Scientist: The target is the nitrate reductase molybdenum cofactor assembly chaperone from Actinomadura, possibly just one domain of it: MHVVVWRAAALLLRYPDQRFYDRRPMLRAAVRDLPDGPASRGLELFLDHVDRTPPLRLAVHYLEVCRGEGLRLARYADRACREGVLARLPDYYRMAGHEADGERPDLLPVMLEYAALCADDWLLLANRAALERLHLALLARGTPYAAPVGAVCATVGAAGQATFSDEDEPVLAGLAAEPESPEPEEAGAESALAAPPESLAPESLAVLLPFEAPAVEDDLPEPRLSVR

The starting design is an 82-residue minibinder: GKEELAKAFEELDKQMKKNGHPEEYRRAAEKAAEKFLKGEKPEKDDLEGYSLLYHLLKEEGVPVSEEVLEEFEKIFKELKKQ

In silico complex, binder last:
């Protein structure tokens, strides 16, 4: 469920080149199948914006807002997170077979691709405060890019607020207990921060998963990708 | 100088084509570069083209002097105020 939100947001937070537009029908279909909620509404809002905005204007806006430092979570992280989880991102990615493809490891689309690959929100949850600050900064700028970031935030915050009783995902219930959440929480378990990296086996493949870069190869069918 | 910019634009255009940038992006950047090289006055309709030149030359790793980048930054920021 959240994997679709993370994958869609990762793609929508990339430069709007030809591949971006080629993916638009698939993204619309995937988002349409999401449950109604803040995440799906945010993604639909941004897709509506893409449909109504001349491509050249969207590209320039992306370069003004998102390139460089604009989507790097380290910019919004406190010192403990920058020196801890964020400093270890290359190790986490290597253990999962995830590649940043020349981007900074703390670039939000790269982190979202990792979360989707692992089907686990531990990295996003560990960086919840930075995500919320990034979202607020985008809102303050009045940029449409606040919508896909807000959709991601809803998957992390919603796990503690919305009832996920329809599937009873134990990981999500444990994550609702995070200590520095604005929501008062009594469960007292930091399980989200303790579990994720160790659950991945040592490198499982000689070949890393082909995460899409703006190279000539796009739309590679990844059978293993659809499993998780 | 302007010779350096012409070389930088040719490299940028090659990178934009290789990386799948839509044709309209390339043409907007090309038009702005031609206007700059000819010394023509920037106009409001050139805003996006100059913005593309600035951001992509800076970020695509095309070698270009910082002075040229500052010139483009001044141009698109001035057009944005209009």
């Amino acid at each position: 469920m959240h994997v679709v939100v993370w994958r869609a947001a990762a793609l929508l937070l990339r430069y709007p080149d030809q591949r971006f537009y080629d993916r638009r029908p698939m993204l619309r279909a995937a988002v349409r199948d999401l449950p109604d909620g803040p995440a799906s509404r945010g993604l639909e809002l941004f897709l509506d914006h893409v449909d109504r905005t001349p491509p050249l204007r969207l590209a320039v806006h992306y370069l003004e807002v998102c390139r460089g430092e604009g989507l790097r979570l380290a910019r919004y992280a406190d010192r403990a997170c920058r020196e801890g989880v964020l400093a270890r991102l290359p190790d986490y990615y290597r253990m999962a077979g995830h590649e940043a493809d020349g981007e900074r490891p703390d670039l939000l689309p790269v982190m979202l691709e990792y979360a989707a690959l692992c089907a686990d929100d531990w990295l996003l949850l560990a960086n919840r405060a930075a995500l919320e600050r990034l979202h607020l900064a985008l809102l303050a700028r009045g940029t449409p890019y606040a919508a896909p970031v807000g959709a991601v935030c809803a998957t992390v915050g919603a796990a503690g607020q919305a009832t996920f009783s329809d599937e009873d995902e134990p990981v999500l219930a444990g994550l609702a207990a995070e200590p520095e959440s604005p929501e008062p929480e009594e469960a007292g378990a930091e399980s989200a921060l303790a579990a994720p990296p160790e659950s991945l086996a040592p490198e499982s493949l000689a070949v890393l998963l082909p995460f899409e870069a703006p190279a000539v190869e796009d739309d590679l069918p990844e059978p293993r990708l659809s499993v998780r | 100088g302007k010779e350096e910019l012409a070389k930088a634009f040719e490299e940028l255009d090659k990178q934009m084509k290789k990386n799948g940038h839509p044709e309209e992006y390339r043409r907007a950047a090309e038009k702005a570069a031609e206007k700059f090289l000819k010394g023509e006055k920037p106009e409001k309709d050139d805003l996006e083209g100059y913005s593309l030149l600035y951001h992509l030359l800076k970020e695509e790793g095309v070698p270009v002097s910082e002075e040229v980048l500052e010139e483009f930054e001044k141009i698109f920021k001035e057009l944005k105020k209009q």

How does it sit?

Colleague: Its second and third helices lie against the target helix bearing Pro55, Leu56, Ala59, Val60 and Leu63. A binder loop meets the target loop around Tyr15, and salt bridges reach the target's Arg57, Glu64 and Arg67. All the structures and outcomes here are computed, not measured.

Scientist: Take G20Y. The binder's Gly20, in that loop, only grazes the target's Asp17 and Gln18. What happens?

Colleague: The mutant is strongly disfavored by the calculation, with no reliable placement on the target. Glycine may permit a turn that tyrosine strains, or the ring may lack room.

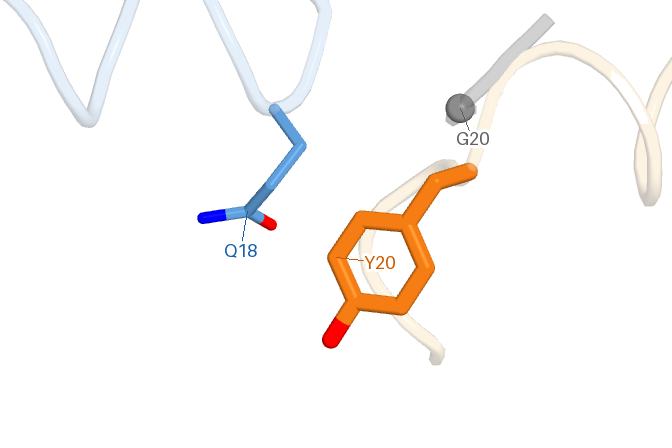
G20Y is overlaid on the earlier pose near target Gln18, with the old side chain gray, the new one orange and target residues blue. Dashes in these pictures mark polar contacts in a single prediction; only those that persist from model to model count as bonds in the text.

Scientist: What about E48D? Glu48, on the third helix, rests against the target's Leu56 and Val60 and forms a salt bridge with Arg57.

Colleague: Predicted binding is improved, making this the current lead. Asp48 keeps the salt bridge and the Leu56 contact, and packs against Arg57 instead of Val60. The shorter side chain may hold the same charge in place with less flexibility.

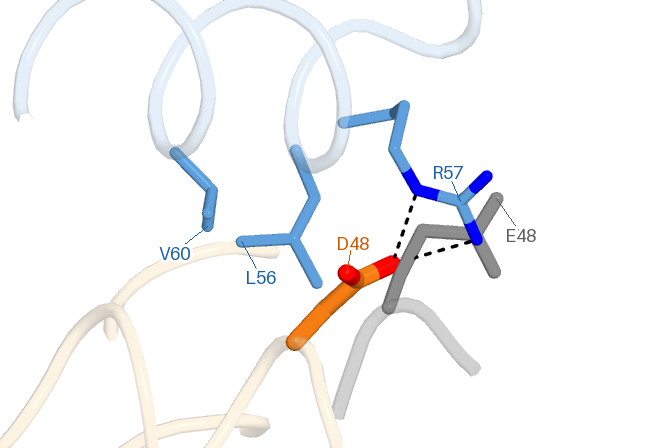
E48D is shown with target Leu56, Arg57 and Val60.

Scientist: And Y25I? Tyr25, on the second helix, nestles against the target's Tyr15, Pro55, Leu56 and Ala59, and hydrogen-bonds to the backbone of Pro16 and Pro55.

Colleague: It is predicted to bind far worse than the current lead, and no dependable pose emerges. Isoleucine is hydrophobic, but presumably cannot replace the ring's reach or the hydroxyl's hydrogen bonds.

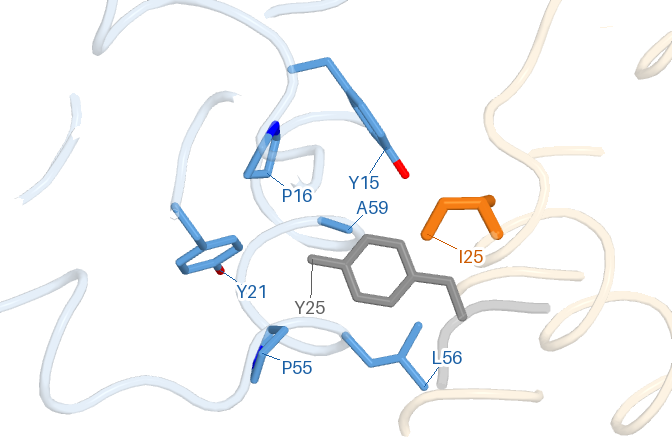
Y25I is shown among target Tyr15, Pro16, Tyr21, Pro55, Leu56 and Ala59.

Scientist: How does Y25H fare, replacing that same packed, hydrogen-bonded tyrosine?

Colleague: Predicted binding is sharply reduced, and the binder's position is uncertain. Histidine offers a ring and can hydrogen-bond, but is probably too short to reach those backbone groups.

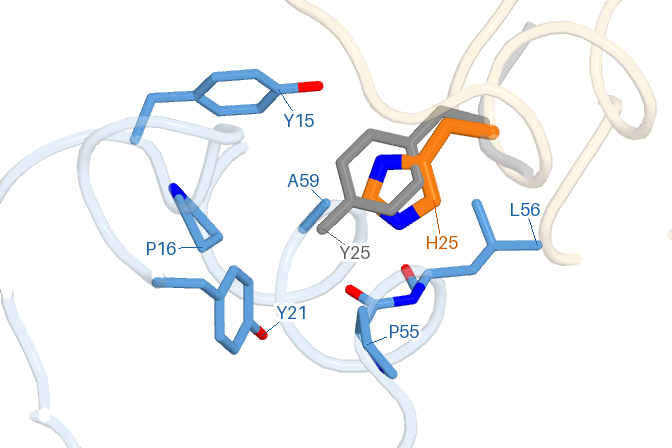
Y25H is overlaid on the earlier pose among target Tyr15, Pro16, Tyr21, Pro55, Leu56 and Ala59.

Scientist: On the fourth helix, Lys80 forms a salt bridge with the target's Glu64. What does K80I do?

Colleague: The calculation heavily disfavors it and finds no trustworthy complex. Isoleucine cannot pair with a carboxylate, so losing the charge is a plausible cause, though an effect on the binder's own helix is possible too.

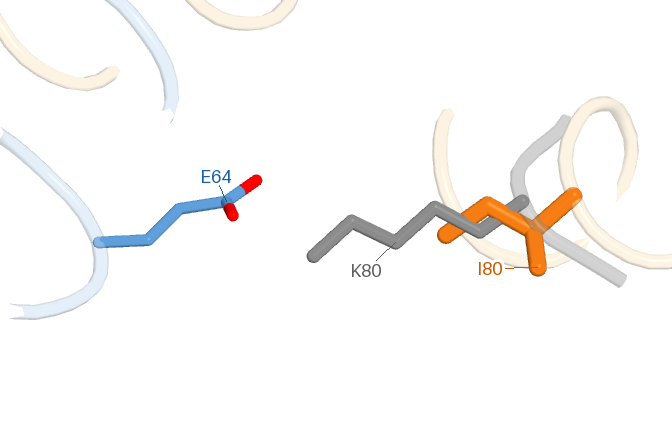
K80I is shown with target Glu64.

Scientist: His55, on the binder's third helix, leans on the target's Leu63 and Glu64. What about H55K?

Colleague: This mutant is predicted to bind much worse, without a settled pose. Although lysine could in principle pair with Glu64, the site may need the compact, flat packing of a ring.

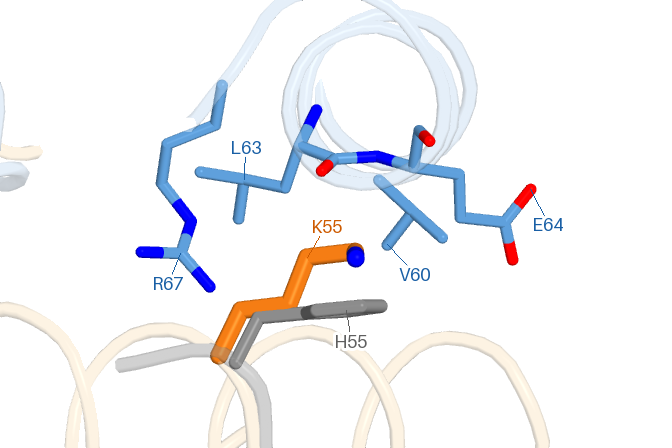
H55K is overlaid on the earlier pose near target Val60, Leu63, Glu64 and Arg67.

Scientist: And E59S? In the current lead, Glu59 lies against the target's Arg67.

Colleague: Predicted binding is essentially unchanged, so the lead stays. The pose shifts and Ser59 only brushes Arg67, suggesting that the glutamate contributes little overall.

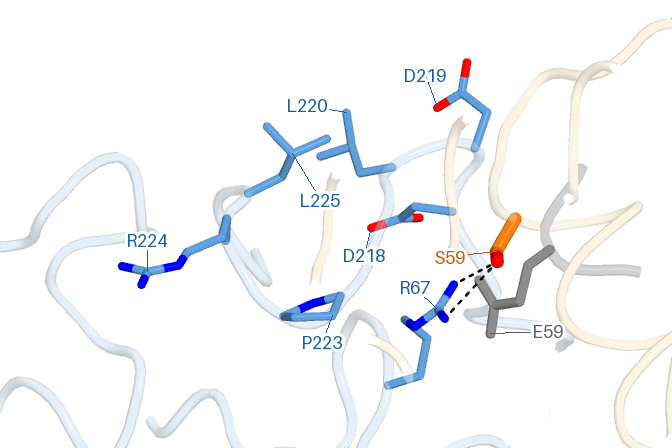
E59S is shown with target Arg67 and tail residues including Asp218, Leu220 and Arg224.

Scientist: Suppose H21K and H55K come together. The binder's His21 packs against and hydrogen-bonds to the target's Tyr15, while His55 meets Leu63 and Glu64.

Colleague: The pair is strongly disfavored by the calculation, and no convincing pose is found. H55K did that alone, so we cannot judge H21K from this.

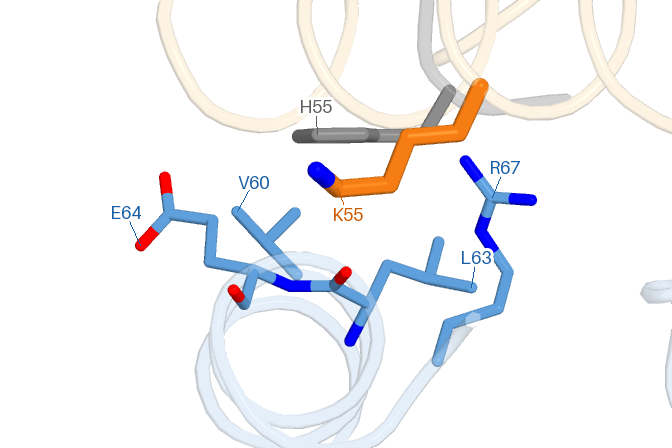
The pair's H55K mutation is overlaid on the earlier pose near target Val60, Leu63, Glu64 and Arg67.

Scientist: What of E59G, which replaces the glutamate resting on the target's Arg67?

Colleague: It is predicted to bind better, and joins E48D in the current lead. The pose shifts, and Gly59 has no lasting target contact. Removing the side chain or loosening the helix may let the binder settle differently, in a way that serine does not.

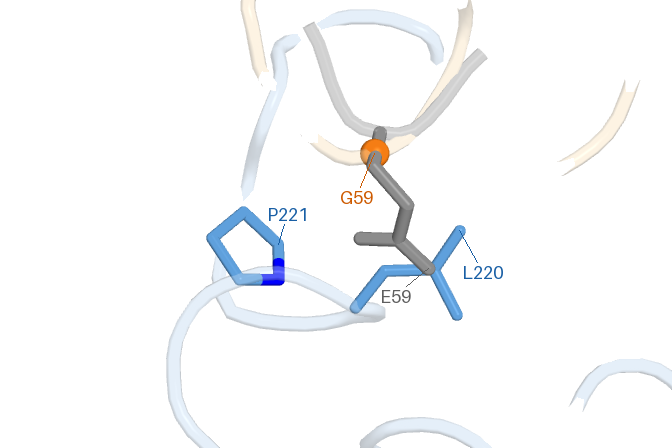
E59G is shown near target Leu220 and Pro221, with the old binder overlaid on the new pose.

Scientist: Phe76, on the fourth helix, has no consistent contact with the target. How does F76M do?

Colleague: The calculation favors it, so the current lead gains Met76. The pose moves, but methionine makes no regular target contact either. The contacts don't explain the gain; altered packing within the binder is one possibility.

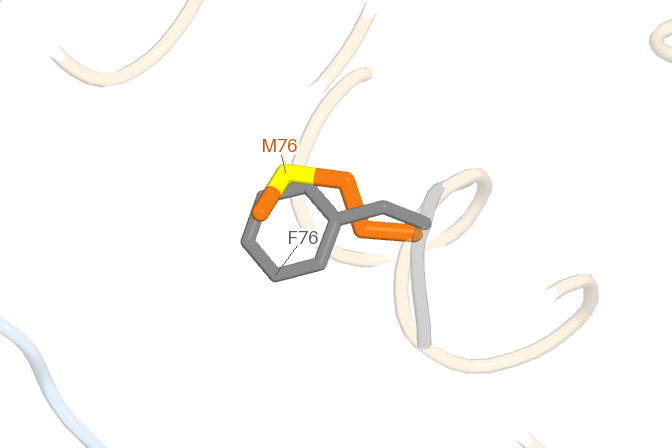
F76M is shown with the old binder overlaid on the new pose and no target residue close enough to draw.

Scientist: What about E60V with E73G? These binder glutamates, on the third and fourth helices, have no persistent target contacts in the current lead.

Colleague: Predicted binding is reduced, and both mutations are dropped. The pose shifts, with neither new residue engaging the target. Valine and glycine both suit helices less well than glutamate, which might matter, but neither can be blamed individually.

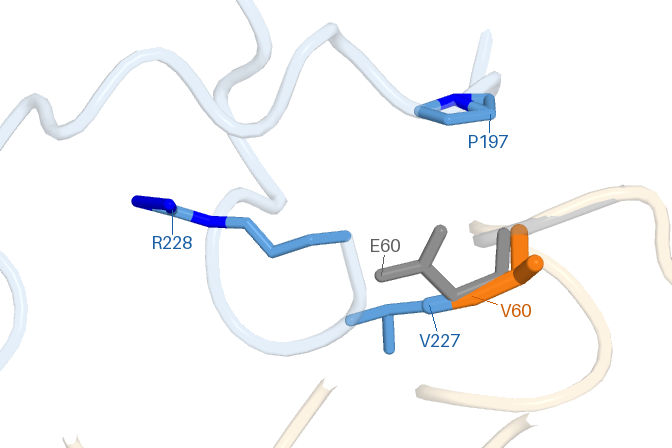
The pair's E60V mutation is shown near target Pro197, Val227 and Arg228, with the old binder overlaid on the new pose.

Scientist: And H21D, at the loop histidine that packs and hydrogen-bonds with the target's Tyr15?

Colleague: The calculation shows no real preference, so the lead keeps histidine. Despite a shifted pose, Asp21 makes both kinds of contact with Tyr15. A small hydrogen-bonding side chain seems sufficient.

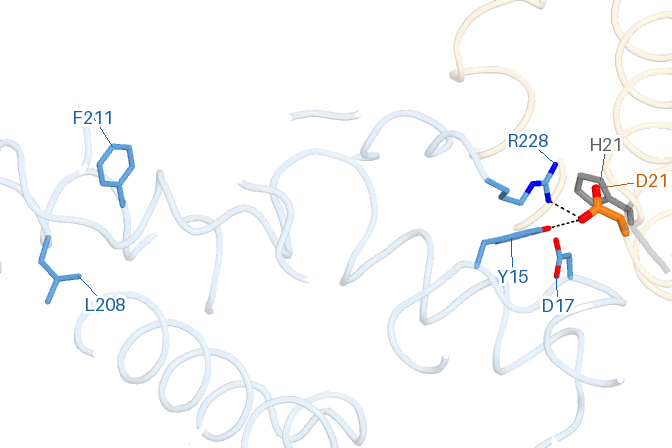
H21D is shown with target Tyr15, Asp17, Leu208, Phe211 and Arg228.

Scientist: Leu52, on the third helix, now sits against the target's Leu56. What happens with L52N?

Colleague: Predicted binding is greatly reduced, with no credible docking. Asparagine probably puts a polar amide into a hydrophobic patch where it lacks hydrogen-bond partners.

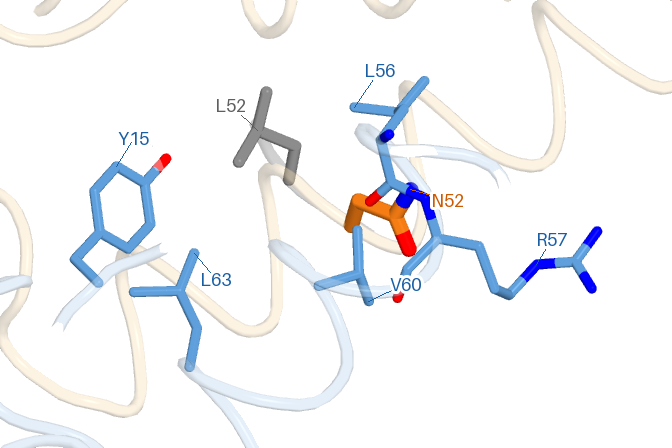
L52N is overlaid on the earlier pose near target Tyr15, Leu56, Arg57, Val60 and Leu63.

Scientist: How about H21D with E30R? His21 has its contacts with the target's Tyr15, while Glu30, on the second helix, makes no sustained target contact.

Colleague: This mutant is predicted to bind better, and both mutations enter the current lead. The pose shifts, Asp21 keeps the Tyr15 contacts, and Arg30 has no stable partner on the target. Since H21D alone was neutral, the gain probably involves E30R, by itself or through the combination. The contacts don't reveal how.

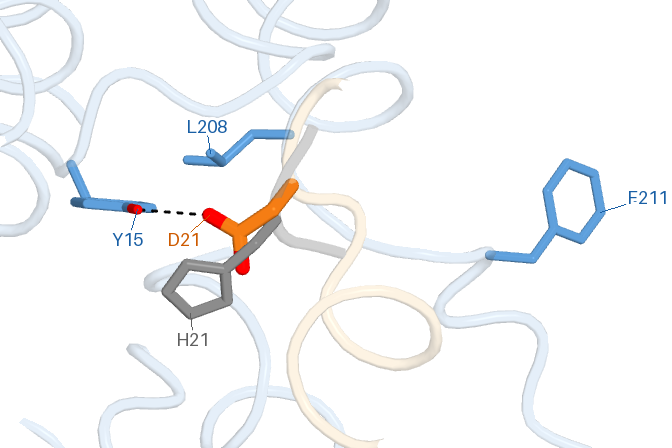
The pair's H21D mutation is shown with target Tyr15, Leu208 and Phe211.

Scientist: What about Y25W? Tyr25 lies among the target's Tyr15, Pro55, Leu56 and Ala59, hydrogen-bonded to the Pro16 and Pro55 backbone.

Colleague: It is strongly disfavored by the calculation and yields no reliable pose. Tryptophan is bulkier and lacks the hydroxyl. Together with isoleucine and histidine, it suggests that this site needs tyrosine's particular shape and hydrogen bonding.

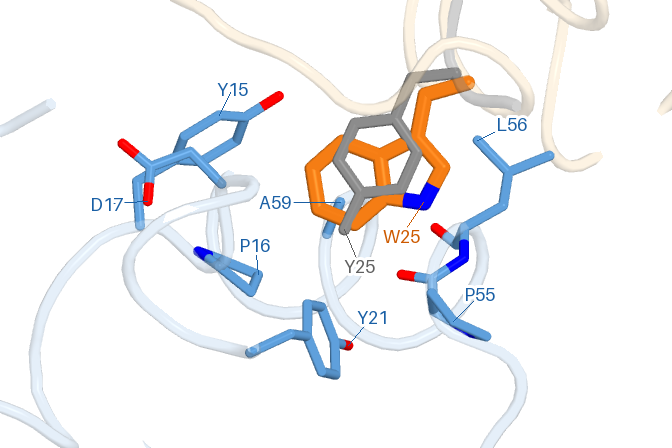
Y25W is overlaid on the earlier pose among target Tyr15, Pro16, Asp17, Tyr21, Pro55, Leu56 and Ala59.

Scientist: Which design comes out best overall?

Colleague: The one carrying H21D, E30R, E48D, E59G and F76M: GKEELAKAFEELDKQMKKNGDPEEYRRAARKAAEKFLKGEKPEKDDLDGYSLLYHLLKGEGVPVSEEVLEEFEKIMKELKKQ

It is predicted to bind far better than the start, with a confidently modelled interface. The binder's Gly20 now makes a backbone-to-backbone hydrogen bond with the target's Gln18, and Glu60 forms a salt bridge with Arg67. Lys80's bridge to Glu64 is no longer among the contacts.

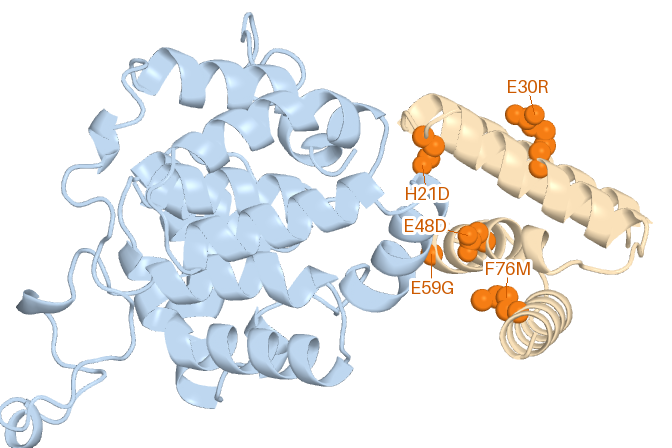
The final complex has the target in pale blue, the binder in pale orange and the side chains that differ from the start as orange spheres.

Scientist: So what does this target want from a binder?

Colleague: The predictions favor tyrosine at binder position 25, packed between the target's Tyr15 and its Pro55–Ala59 stretch while hydrogen-bonding to the backbone. They favor hydrophobic Leu52 against the target's Leu56, and His55 against Leu63 and Glu64. Around that core, they favor glycine at binder position 20, histidine or aspartate at 21 for the target's Tyr15, and a short acid at 48 for Arg57. Gly59, Met76 and Arg30 paired with Asp21 are also favored, apparently indirectly.

The changes to avoid, on these predictions, are replacing Tyr25, making position 52 polar, and putting a bulky ring at 20, lysine at 55 or isoleucine at 80. Combining valine at 60 with glycine at 73 is disfavored too, though less severely.